# Reading a nanobody interface on a VbhA domain protein

The surface our binder covers is mostly helical, with exposed hydrophobic side chains, a few arginines and a stretch of loop at the start of the chain. It belongs to an antitoxin VbhA domain-containing protein from an unclassified Hymenobacter, and the sequence may be just one domain of that protein. The binder is a 124-residue nanobody, numbered sequentially along its chain rather than by an antibody scheme.

Target sequence: MASPEFTPFPPDLPPAERQARLKRQSHVTWGVAIATIAGAAPSPIVLDALQGYIDGEQSLEDLMALYNPSEADTQALAATVRREKFTR

Starting nanobody: QVQLQESGGGLVQTGGSLRLSCKASGRGFSLYDVAWSRQAPGKQREFVASIDSSGRSTYYSGSVKGRFTVSRDNAKETVYLQMNDLKPEDSAVYYCAAILLPQEGDNVIALIYWGRGTQVTVSS

The predicted pose of the binder on its target:
Amino acid sequence: MASPEFTPFPPDLPPAERQARLKRQSHVTWGVAIATIAGAAPSPIVLDALQGYIDGEQSLEDLMALYNPSEADTQALAATVRREKFTR
Amino acid sequence: QVQLQESGGGLVQTGGSLRLSCKASGRGFSLYDVAWSRQAPGKQREFVASIDSSGRSTYYSGSVKGRFTVSRDNAKETVYLQMNDLKPEDSAVYYCAAILLPQEGDNVIALIYWGRGTQVTVSS
């Protein structure tokens, strides 16, 4: 089973921003994989929110404040936060 | 591709211990993160523990933290789950999964390979 596909980066991103988005994308991909393993694949609404995090439009803190949530959506978000903390 | 087989499940009394093994076959085991999950009858599957490819980063669900320990031996291509102080609520089928995280780049997809599961039953 594979994780969902996220939006390709714009072709003219500054190199520093491209690297930051790649890092945030790796956190999200991990979080979604962990939630999927736990039988809790995230909803499309949460996937869109996680795309906003990848793009730098929303912080993980903002997303956690917005979602007090179904257990499935909570698991992907929480796993993403844990991965960010461990790979910083 | 990797194939996974769990072993070490069985019947144990409350307070007892078991060690589960997840033996991998195929290429590139040292590249994979591994996670354990479990599912009891009539319940949703839940995350138990994970370990990264290096063996240095581990994470545990709150329900097992302090009682379970995940480890890996890359030379033997095996991940272990040491389960101590077992309780009846730990009874479940335990699954391991191998996770290949995407390489850097656009549209990269994590690949997940599942084991077949091993039954753990904790009697009261």

All structures here are predicted, and every outcome comes from comparing computed interfaces, with nothing measured.

At the start, the binder's CDR3 loop and nearby framework residues cover the target helix that runs through Trp30, Ala33, Ile34 and Ile37. CDR3 also reaches the target's Arg18 and first few residues, while CDR1 and CDR2 meet its Arg82, Arg83 and Phe86. Each round changes the running best, which is initially the starting nanobody.

## Round 1: P102L/D106L

Both changes fall in CDR3, where Pro102 rests against the target's Thr29 and Asp106 forms a salt bridge with the target's Arg18. All told, the P102L/D106L variant is predicted to bind more weakly, and we set it aside.

The variant cannot be placed reliably on the target, so its contacts are unknown. Leucine cannot pair with arginine's charge, and replacing proline frees the backbone, so either change could be responsible.

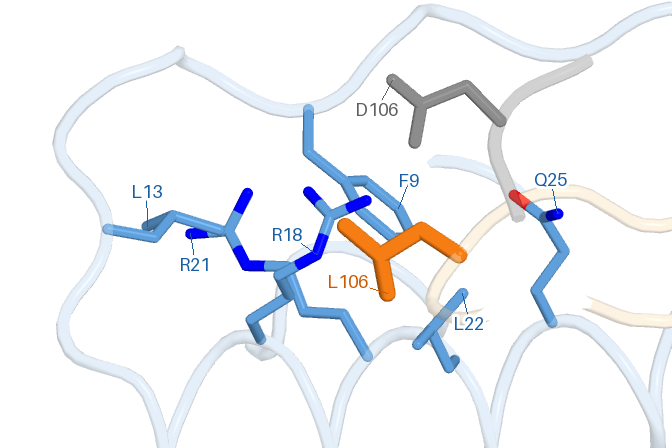
D106L is overlaid on the earlier design's pose near target Phe9, Arg18 and Leu22, with the old side chain gray, the new one orange and target residues blue. These views use one predicted model apiece and draw its polar contacts as dashes; only those that persist from model to model count as bonds in the text.

## Round 2: D33S/D106S

Asp33 in CDR1 lies against the target's Trp30 and pairs with its Arg83, while Asp106 pairs with its Arg18. Bringing D33S/D106S into the binding region disfavors binding in the prediction, so both aspartates stay.

Again no dependable pose emerges. Serine is polar but short and uncharged, so losing the salt bridges is a plausible cause, though we cannot say which matters more.

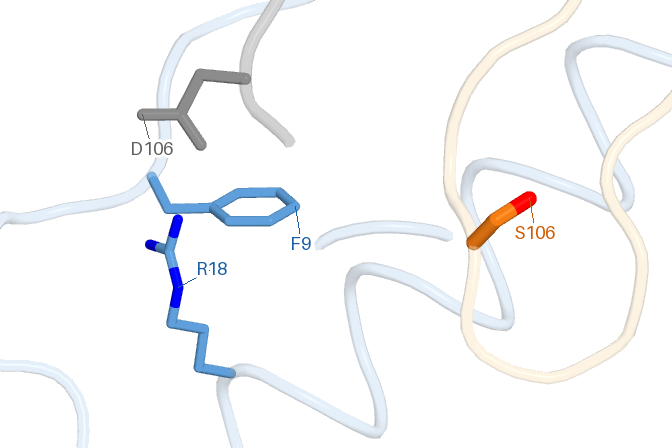
D106S is overlaid on the earlier design's pose beside target Phe9 and Arg18.

## Round 3: I99N

Ile99 in CDR3 sits against the target's Trp30 and Ile37. Computed for I99N: weaker binding, and the change is dropped.

The placement is too uncertain to read contacts from, but here a single change is responsible. An amide probably suits this hydrophobic patch poorly, since it must shed water and finds little to hydrogen-bond with in return.

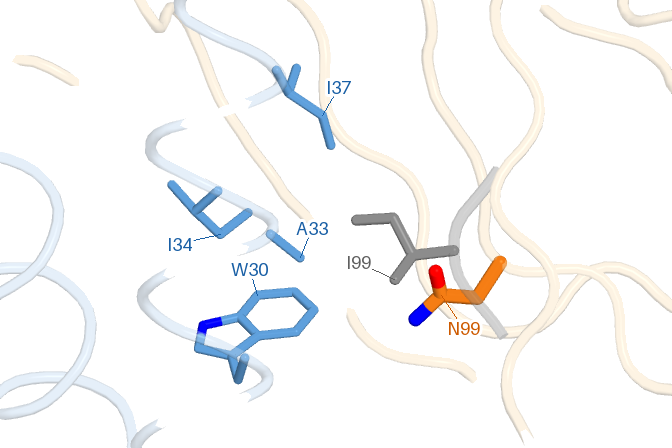
I99N is overlaid on the earlier design's pose among target Trp30, Ala33, Ile34 and Ile37.

## Round 4: D106P/N107T

Asp106 holds its salt bridge to the target's Arg18, and its CDR3 neighbor Asn107 grazes the target's Glu5, Phe6, Pro8 and Gln25. Against the running best, D106P/N107T computes as positive for binding, and both changes are carried forward.

Pro106 brushes the target's Phe9, Leu22 and Gln25, and Thr107 lightly meets the latter two. The salt bridge is gone, as is a hydrogen bond from the backbone of binder Ala110 to target Ser3. These contacts do not explain the gain, but they show that a design can improve without the Arg18 pairing.

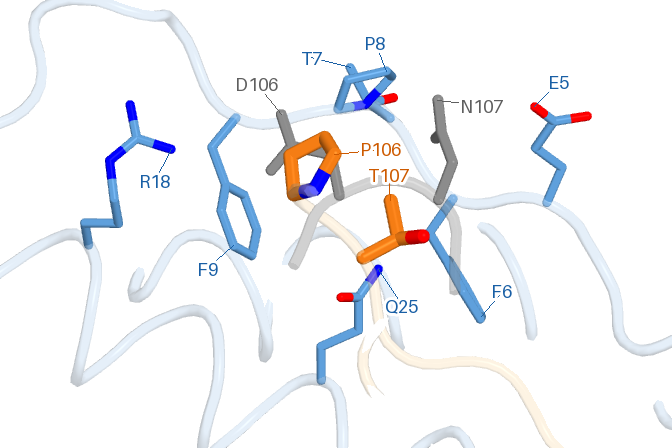
D106P/N107T is shown with target residues including Phe6, Pro8, Phe9, Arg18 and Gln25.

## Round 5: A35I/I109L

Ala35 in CDR1 touches the target's Ile37, and Ile109 in CDR3 just skims its Ser3 and Thr29. All told, the A35I/I109L variant is expected to bind far more weakly, and it is discarded.

The model finds no convincing arrangement for the pair. Isoleucine may be too bulky where a methyl group already reaches the target, although the altered branching at position 109 could also contribute.

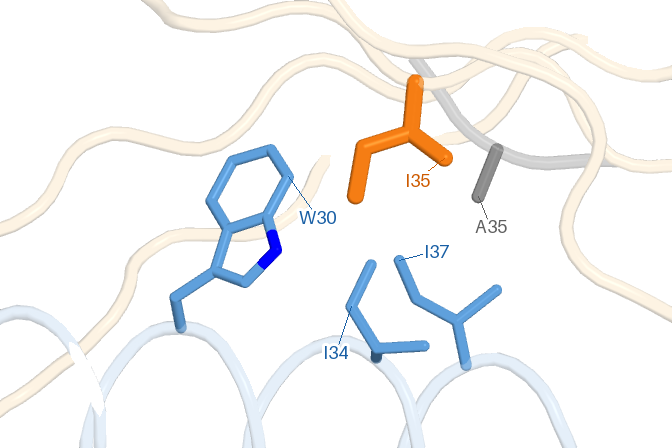
A35I is shown near target Trp30, Ile34 and Ile37.

## Round 6: Q103V/A110L

In CDR3, Gln103 leans on the target's Leu22, and Ala110 makes glancing contact with its Met1, Ser3, Thr29 and Ala33. Placing Q103V/A110L in the binding region strongly disfavors predicted binding, so neither change is kept.

With no trustworthy pose, we can only infer. Leucine may crowd the space between the target's N-terminus and its helix, or the shorter valine may fall short of Leu22.

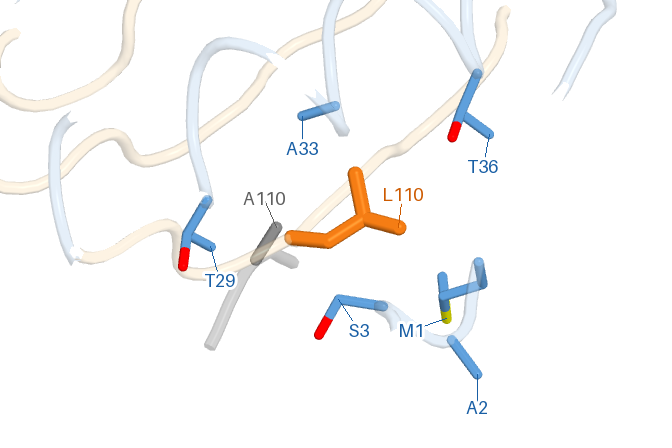
A110L is overlaid on the earlier design's pose near target Met1, Ser3, Thr29 and Ala33.

## Round 7: D52S

Asp52 in CDR2 lies against the target's Phe86. Computed for D52S: weaker binding, so the aspartate remains.

Ser52 keeps no consistent contact with the target. The smaller side chain probably cannot reach the ring, and the lost negative charge may also matter near the target's arginines.

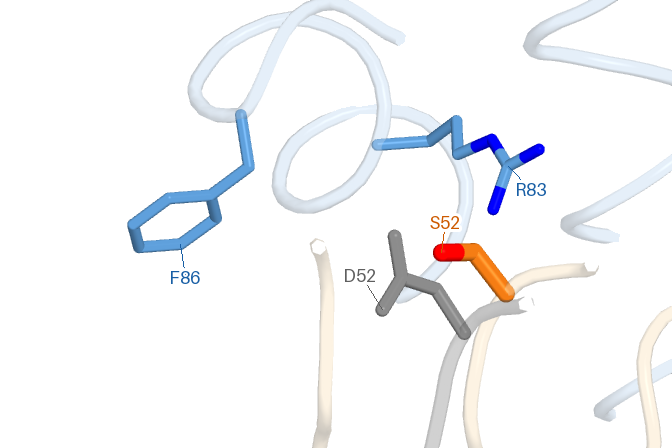
D52S is shown beside target Arg83 and Phe86.

## Round 8: S57N/P102Y

Ser57 in CDR2 also touches the target's Phe86, while Pro102 in CDR3 has no persistent contact in the running best. Compared with that design, S57N/P102Y computes as strongly positive for binding, and both changes are adopted.

Asn57 still meets Phe86, and Tyr102 has no lasting contact either. The additions appear elsewhere: binder Ser37 now touches target Ile37, and binder Ile99 reaches target Ile34. The nanobody may be seating more closely on the helix, but the contacts at the changed positions do not account for so large a gain, and neither change can claim it alone.

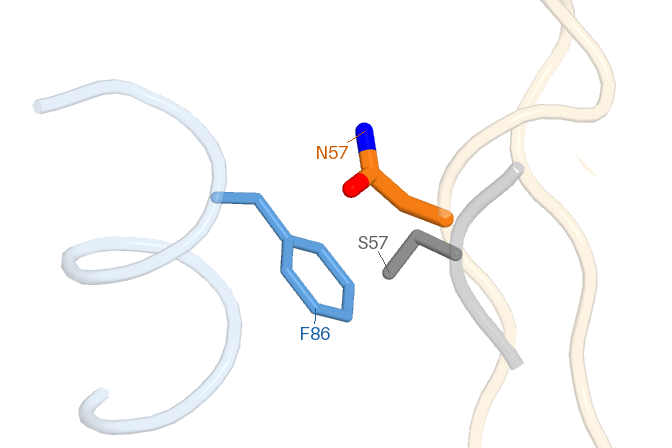
S57N is shown next to target Phe86.

## Round 9: P106D

Pro106 now rests on the target's Pro8 and Phe9, and this change restores the original aspartate. All told, the P106D variant is predicted to bind more strongly, and it becomes the running best.

Asp106 keeps the Phe9 contact, regains the salt bridge with target Arg18 and makes a backbone hydrogen bond to target Gln25. Binder Val108 trades its packing against Gln25 for a backbone hydrogen bond, and binder Ala110 bonds to target Ser3 again.

Charge pairing and a better-anchored loop probably explain the gain. It also hints that round 4 owed its improvement to Thr107, though that change is never tested alone.

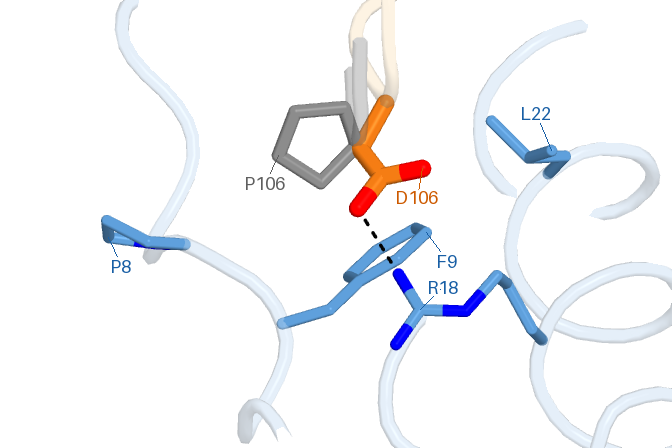
P106D is shown with target Pro8, Phe9, Arg18 and Leu22.

## Round 10: L31R

Leu31 in CDR1 has no regular contact with the target. L31R has an essentially neutral influence on predicted binding, and the running best stands.

Arg31 does not engage the target either, and a new contact between binder Leu101 and target Ser26 brings no clear benefit. Position 31 probably lies too far from the interface for its charge to matter.

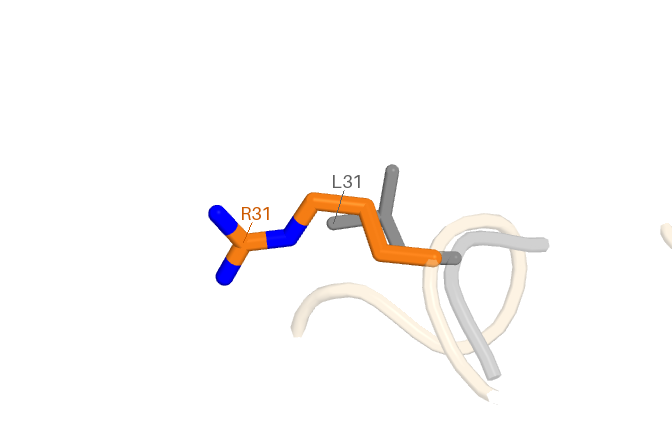
L31R is shown with no target residue close enough to draw.

## Round 11: G28T/L31R

The same arginine is now paired with a change at Gly28, another CDR1 residue that stays clear of the target. Computed for G28T/L31R: about the same binding, so neither is carried forward.

Thr28 and Arg31 both remain out of contact. Read alongside round 10, this suggests that the threonine also makes little difference.

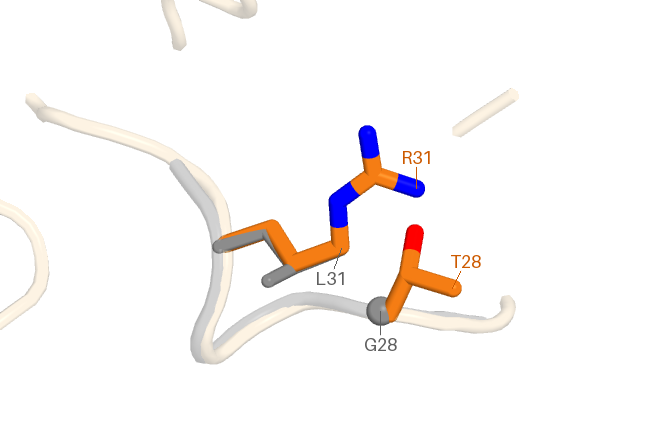
G28T/L31R is shown with no target residue within drawing range.

## Round 12: L101A/V108L

In CDR3, Leu101 lies against the target's Trp30. Val108 contacts the target's Ser26 and Thr29 and forms backbone hydrogen bonds to its Gln25 and Thr29. Relative to the running best, L101A/V108L computes as strongly negative for binding and is rejected.

Ala101 loses hold of the target. Leu108 sits against Gln25, Ser26 and Thr29, but its backbone now bonds to Ser3 and Gln25, giving up Thr29. Uncovering the tryptophan is a likely cost, and a shifted loop may add to it.

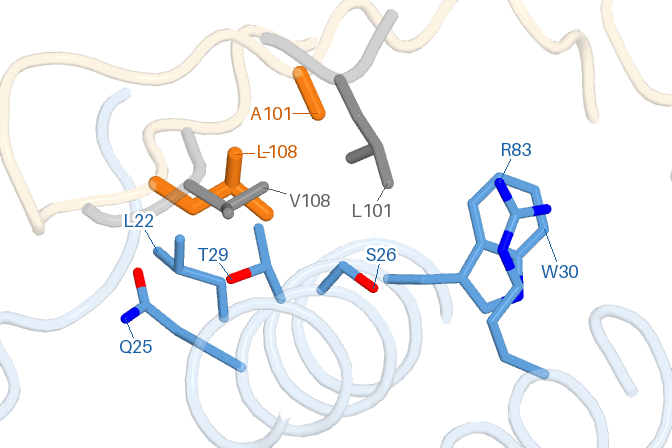
L101A/V108L is shown with target residues including Gln25, Ser26, Thr29 and Trp30.

## Round 13: Y59F/I112F

Tyr59 in CDR2 rests against the target's Arg82, and Ile112 in CDR3 fits among its Ala33, Thr36 and Ile37. All told, the Y59F/I112F variant is modelled to bind more weakly, and we leave it behind.

Phe59 preserves the Arg82 contact, but Phe112 leaves the helix and touches the target's Ala2 instead. A rigid ring seems a poor fit for the isoleucine's niche, though the missing hydroxyl at 59 may play a part.

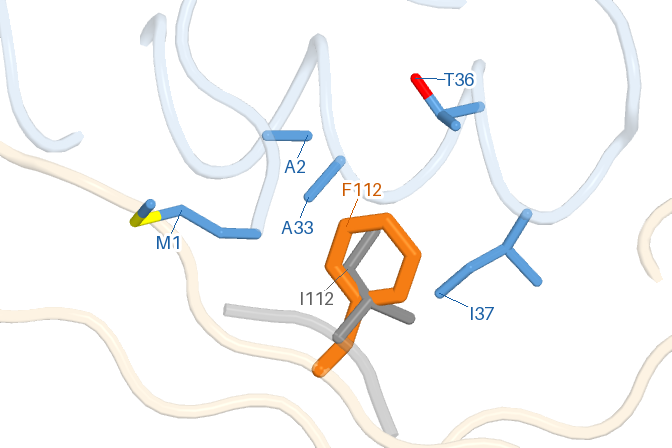
I112F is shown with target Met1, Ala2, Ala33, Thr36 and Ile37.

## Round 14: A35M/D106N

Ala35 touches the target's Ile37, while Asp106 engages its Phe9, Arg18 and Gln25. Introducing A35M/D106N into the binding region heavily disfavors computed binding, so the running best is unchanged.

Met35 reaches target Ile34 as well as Ile37. Asn106 keeps Phe9, but holds Arg18 by only a hydrogen bond and loses the backbone bond to Gln25. Binder Val108 gains packing against Gln25, while Ala110 releases target Ser3 and Ile112 releases target Thr36. The lost charge and crowding at 35 could both contribute, the latter echoing round 5.

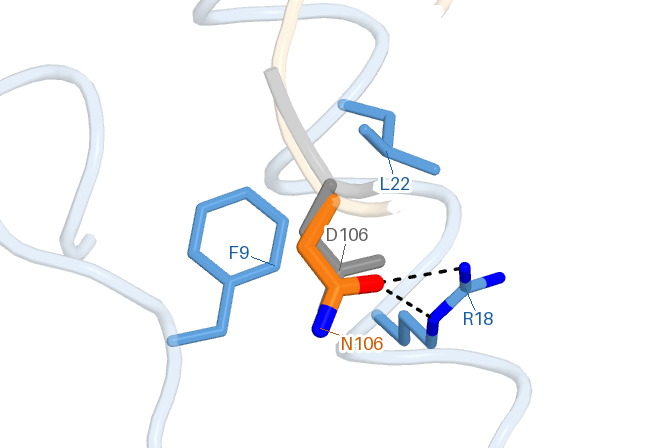
D106N is shown near target Phe9, Arg18 and Leu22.

## Round 15: I99F

Ile99 now covers the target's Ala33, Ile34 and Ile37. Computed for I99F: essentially unaltered binding, so isoleucine is retained.

Phe99 keeps those partners and adds target Trp30. Binder Ser37 gains a hydrogen bond to the backbone of target Ile37, binder Arg45 meets target Gly39, and binder Leu101 meets target Ser26. Extra contacts evidently need not improve a prediction. Together with round 3, this suggests that position 99 needs hydrophobic character more than one exact shape.

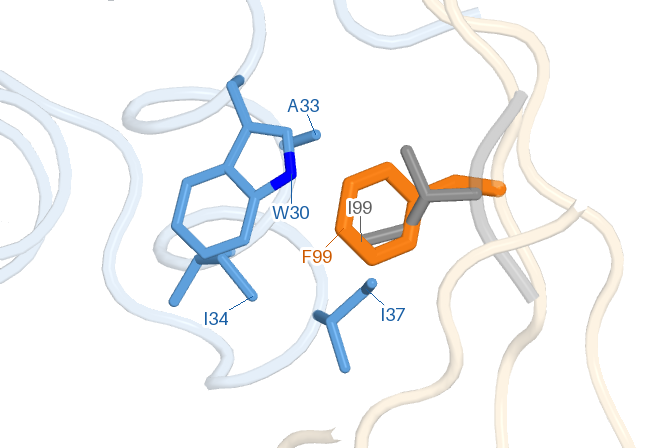
I99F is shown among target Trp30, Ala33, Ile34 and Ile37.

## Round 16: L101M/I112S

Leu101 covers the target's Trp30, and Ile112 contacts its Ala33, Thr36 and Ile37. Set against the running best, L101M/I112S computes as strongly negative for binding and is not kept.

Met101 holds Trp30 and extends to target Ser26 and Thr29. Ser112, however, disengages, and binder Ala35 loses target Ile37. The small polar residue at 112 is the likelier culprit, though the pairing prevents a firm assignment.

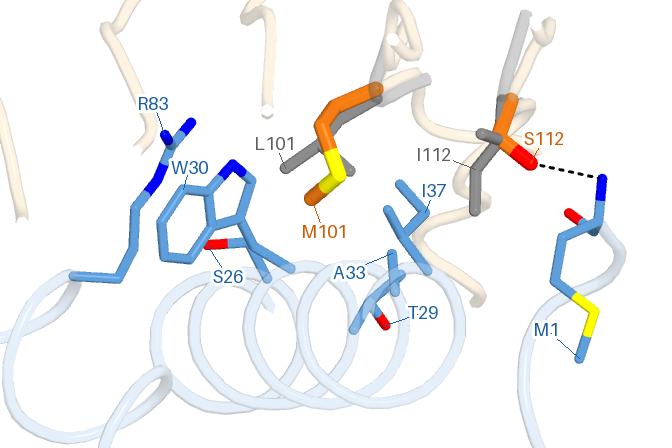
L101M/I112S is shown with target residues including Thr29, Trp30, Ala33 and Ile37.

## Round 17: S50W/I112V

Ser50 in CDR2 only brushes the target's Trp30 and Ile34, while Ile112 spans its Ala33, Thr36 and Ile37. All told, the S50W/I112V variant is predicted to bind more weakly, and it is dropped.

Trp50 lies against target Trp30 and Phe86, and binder Tyr59 gains a hydrogen bond to target Arg82. Val112 retains only Ile37. The shorter side chain may underfill its niche, or the tryptophan's bulk may cost more than its contacts return.

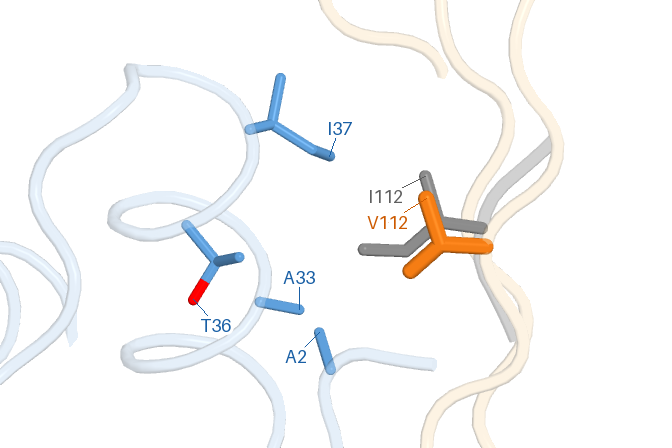
I112V is shown with target Ala2, Ala33, Thr36 and Ile37.

## The resulting design

The best design overall comes from round 9 and differs from the start by S57N/P102Y/N107T. It is predicted to bind far better than the starting nanobody, and its interface is modelled with confidence.

Final nanobody: QVQLQESGGGLVQTGGSLRLSCKASGRGFSLYDVAWSRQAPGKQREFVASIDSSGRNTYYSGSVKGRFTVSRDNAKETVYLQMNDLKPEDSAVYYCAAILLYQEGDTVIALIYWGRGTQVTVSS

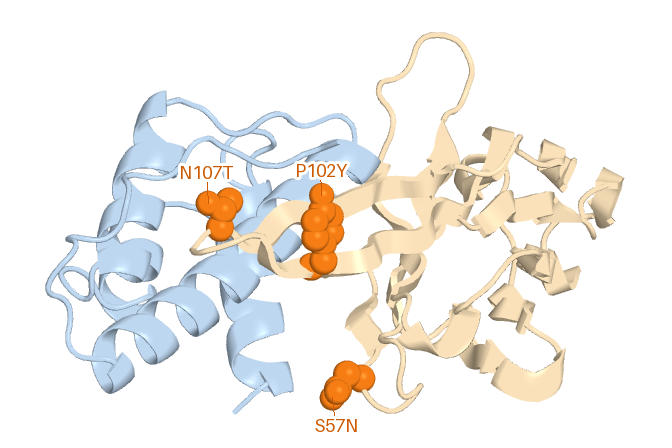
The whole final complex shows the target in pale blue and the binder in pale orange, with side chains that differ from the start as orange spheres.

## What this target wants from a binder

The predictions favor hydrophobic cover for the target's Trp30, Ala33, Ile34 and Ile37. The binder supplies it through isoleucine or phenylalanine at 99, leucine at 101 and isoleucine at 112, supported by Ala35, Phe47, Ala97 and Trp114.

Around that core, they favor aspartate at binder position 106 facing target Arg18, and retain Asp33 facing target Arg83. Binder Val108 and Ala110 anchor CDR3 through backbone hydrogen bonds to target Gln25, Thr29 and Ser3. Binder Asn57 and Tyr59 meet target Phe86 and Arg82, with Asp52 preferred over serine nearby. Tyr102 and Thr107 are worth keeping, though their individual roles are unresolved, while the changes tried at 28 and 31 offer little.

The clearest things to avoid are a polar residue like asparagine at 99 and trimming Asp52 to serine. Variants that enlarge Ala35 or Ala110, or replace Leu101 or Ile112, also fare worse in the predictions, but each carries a second change, so those warnings are less certain.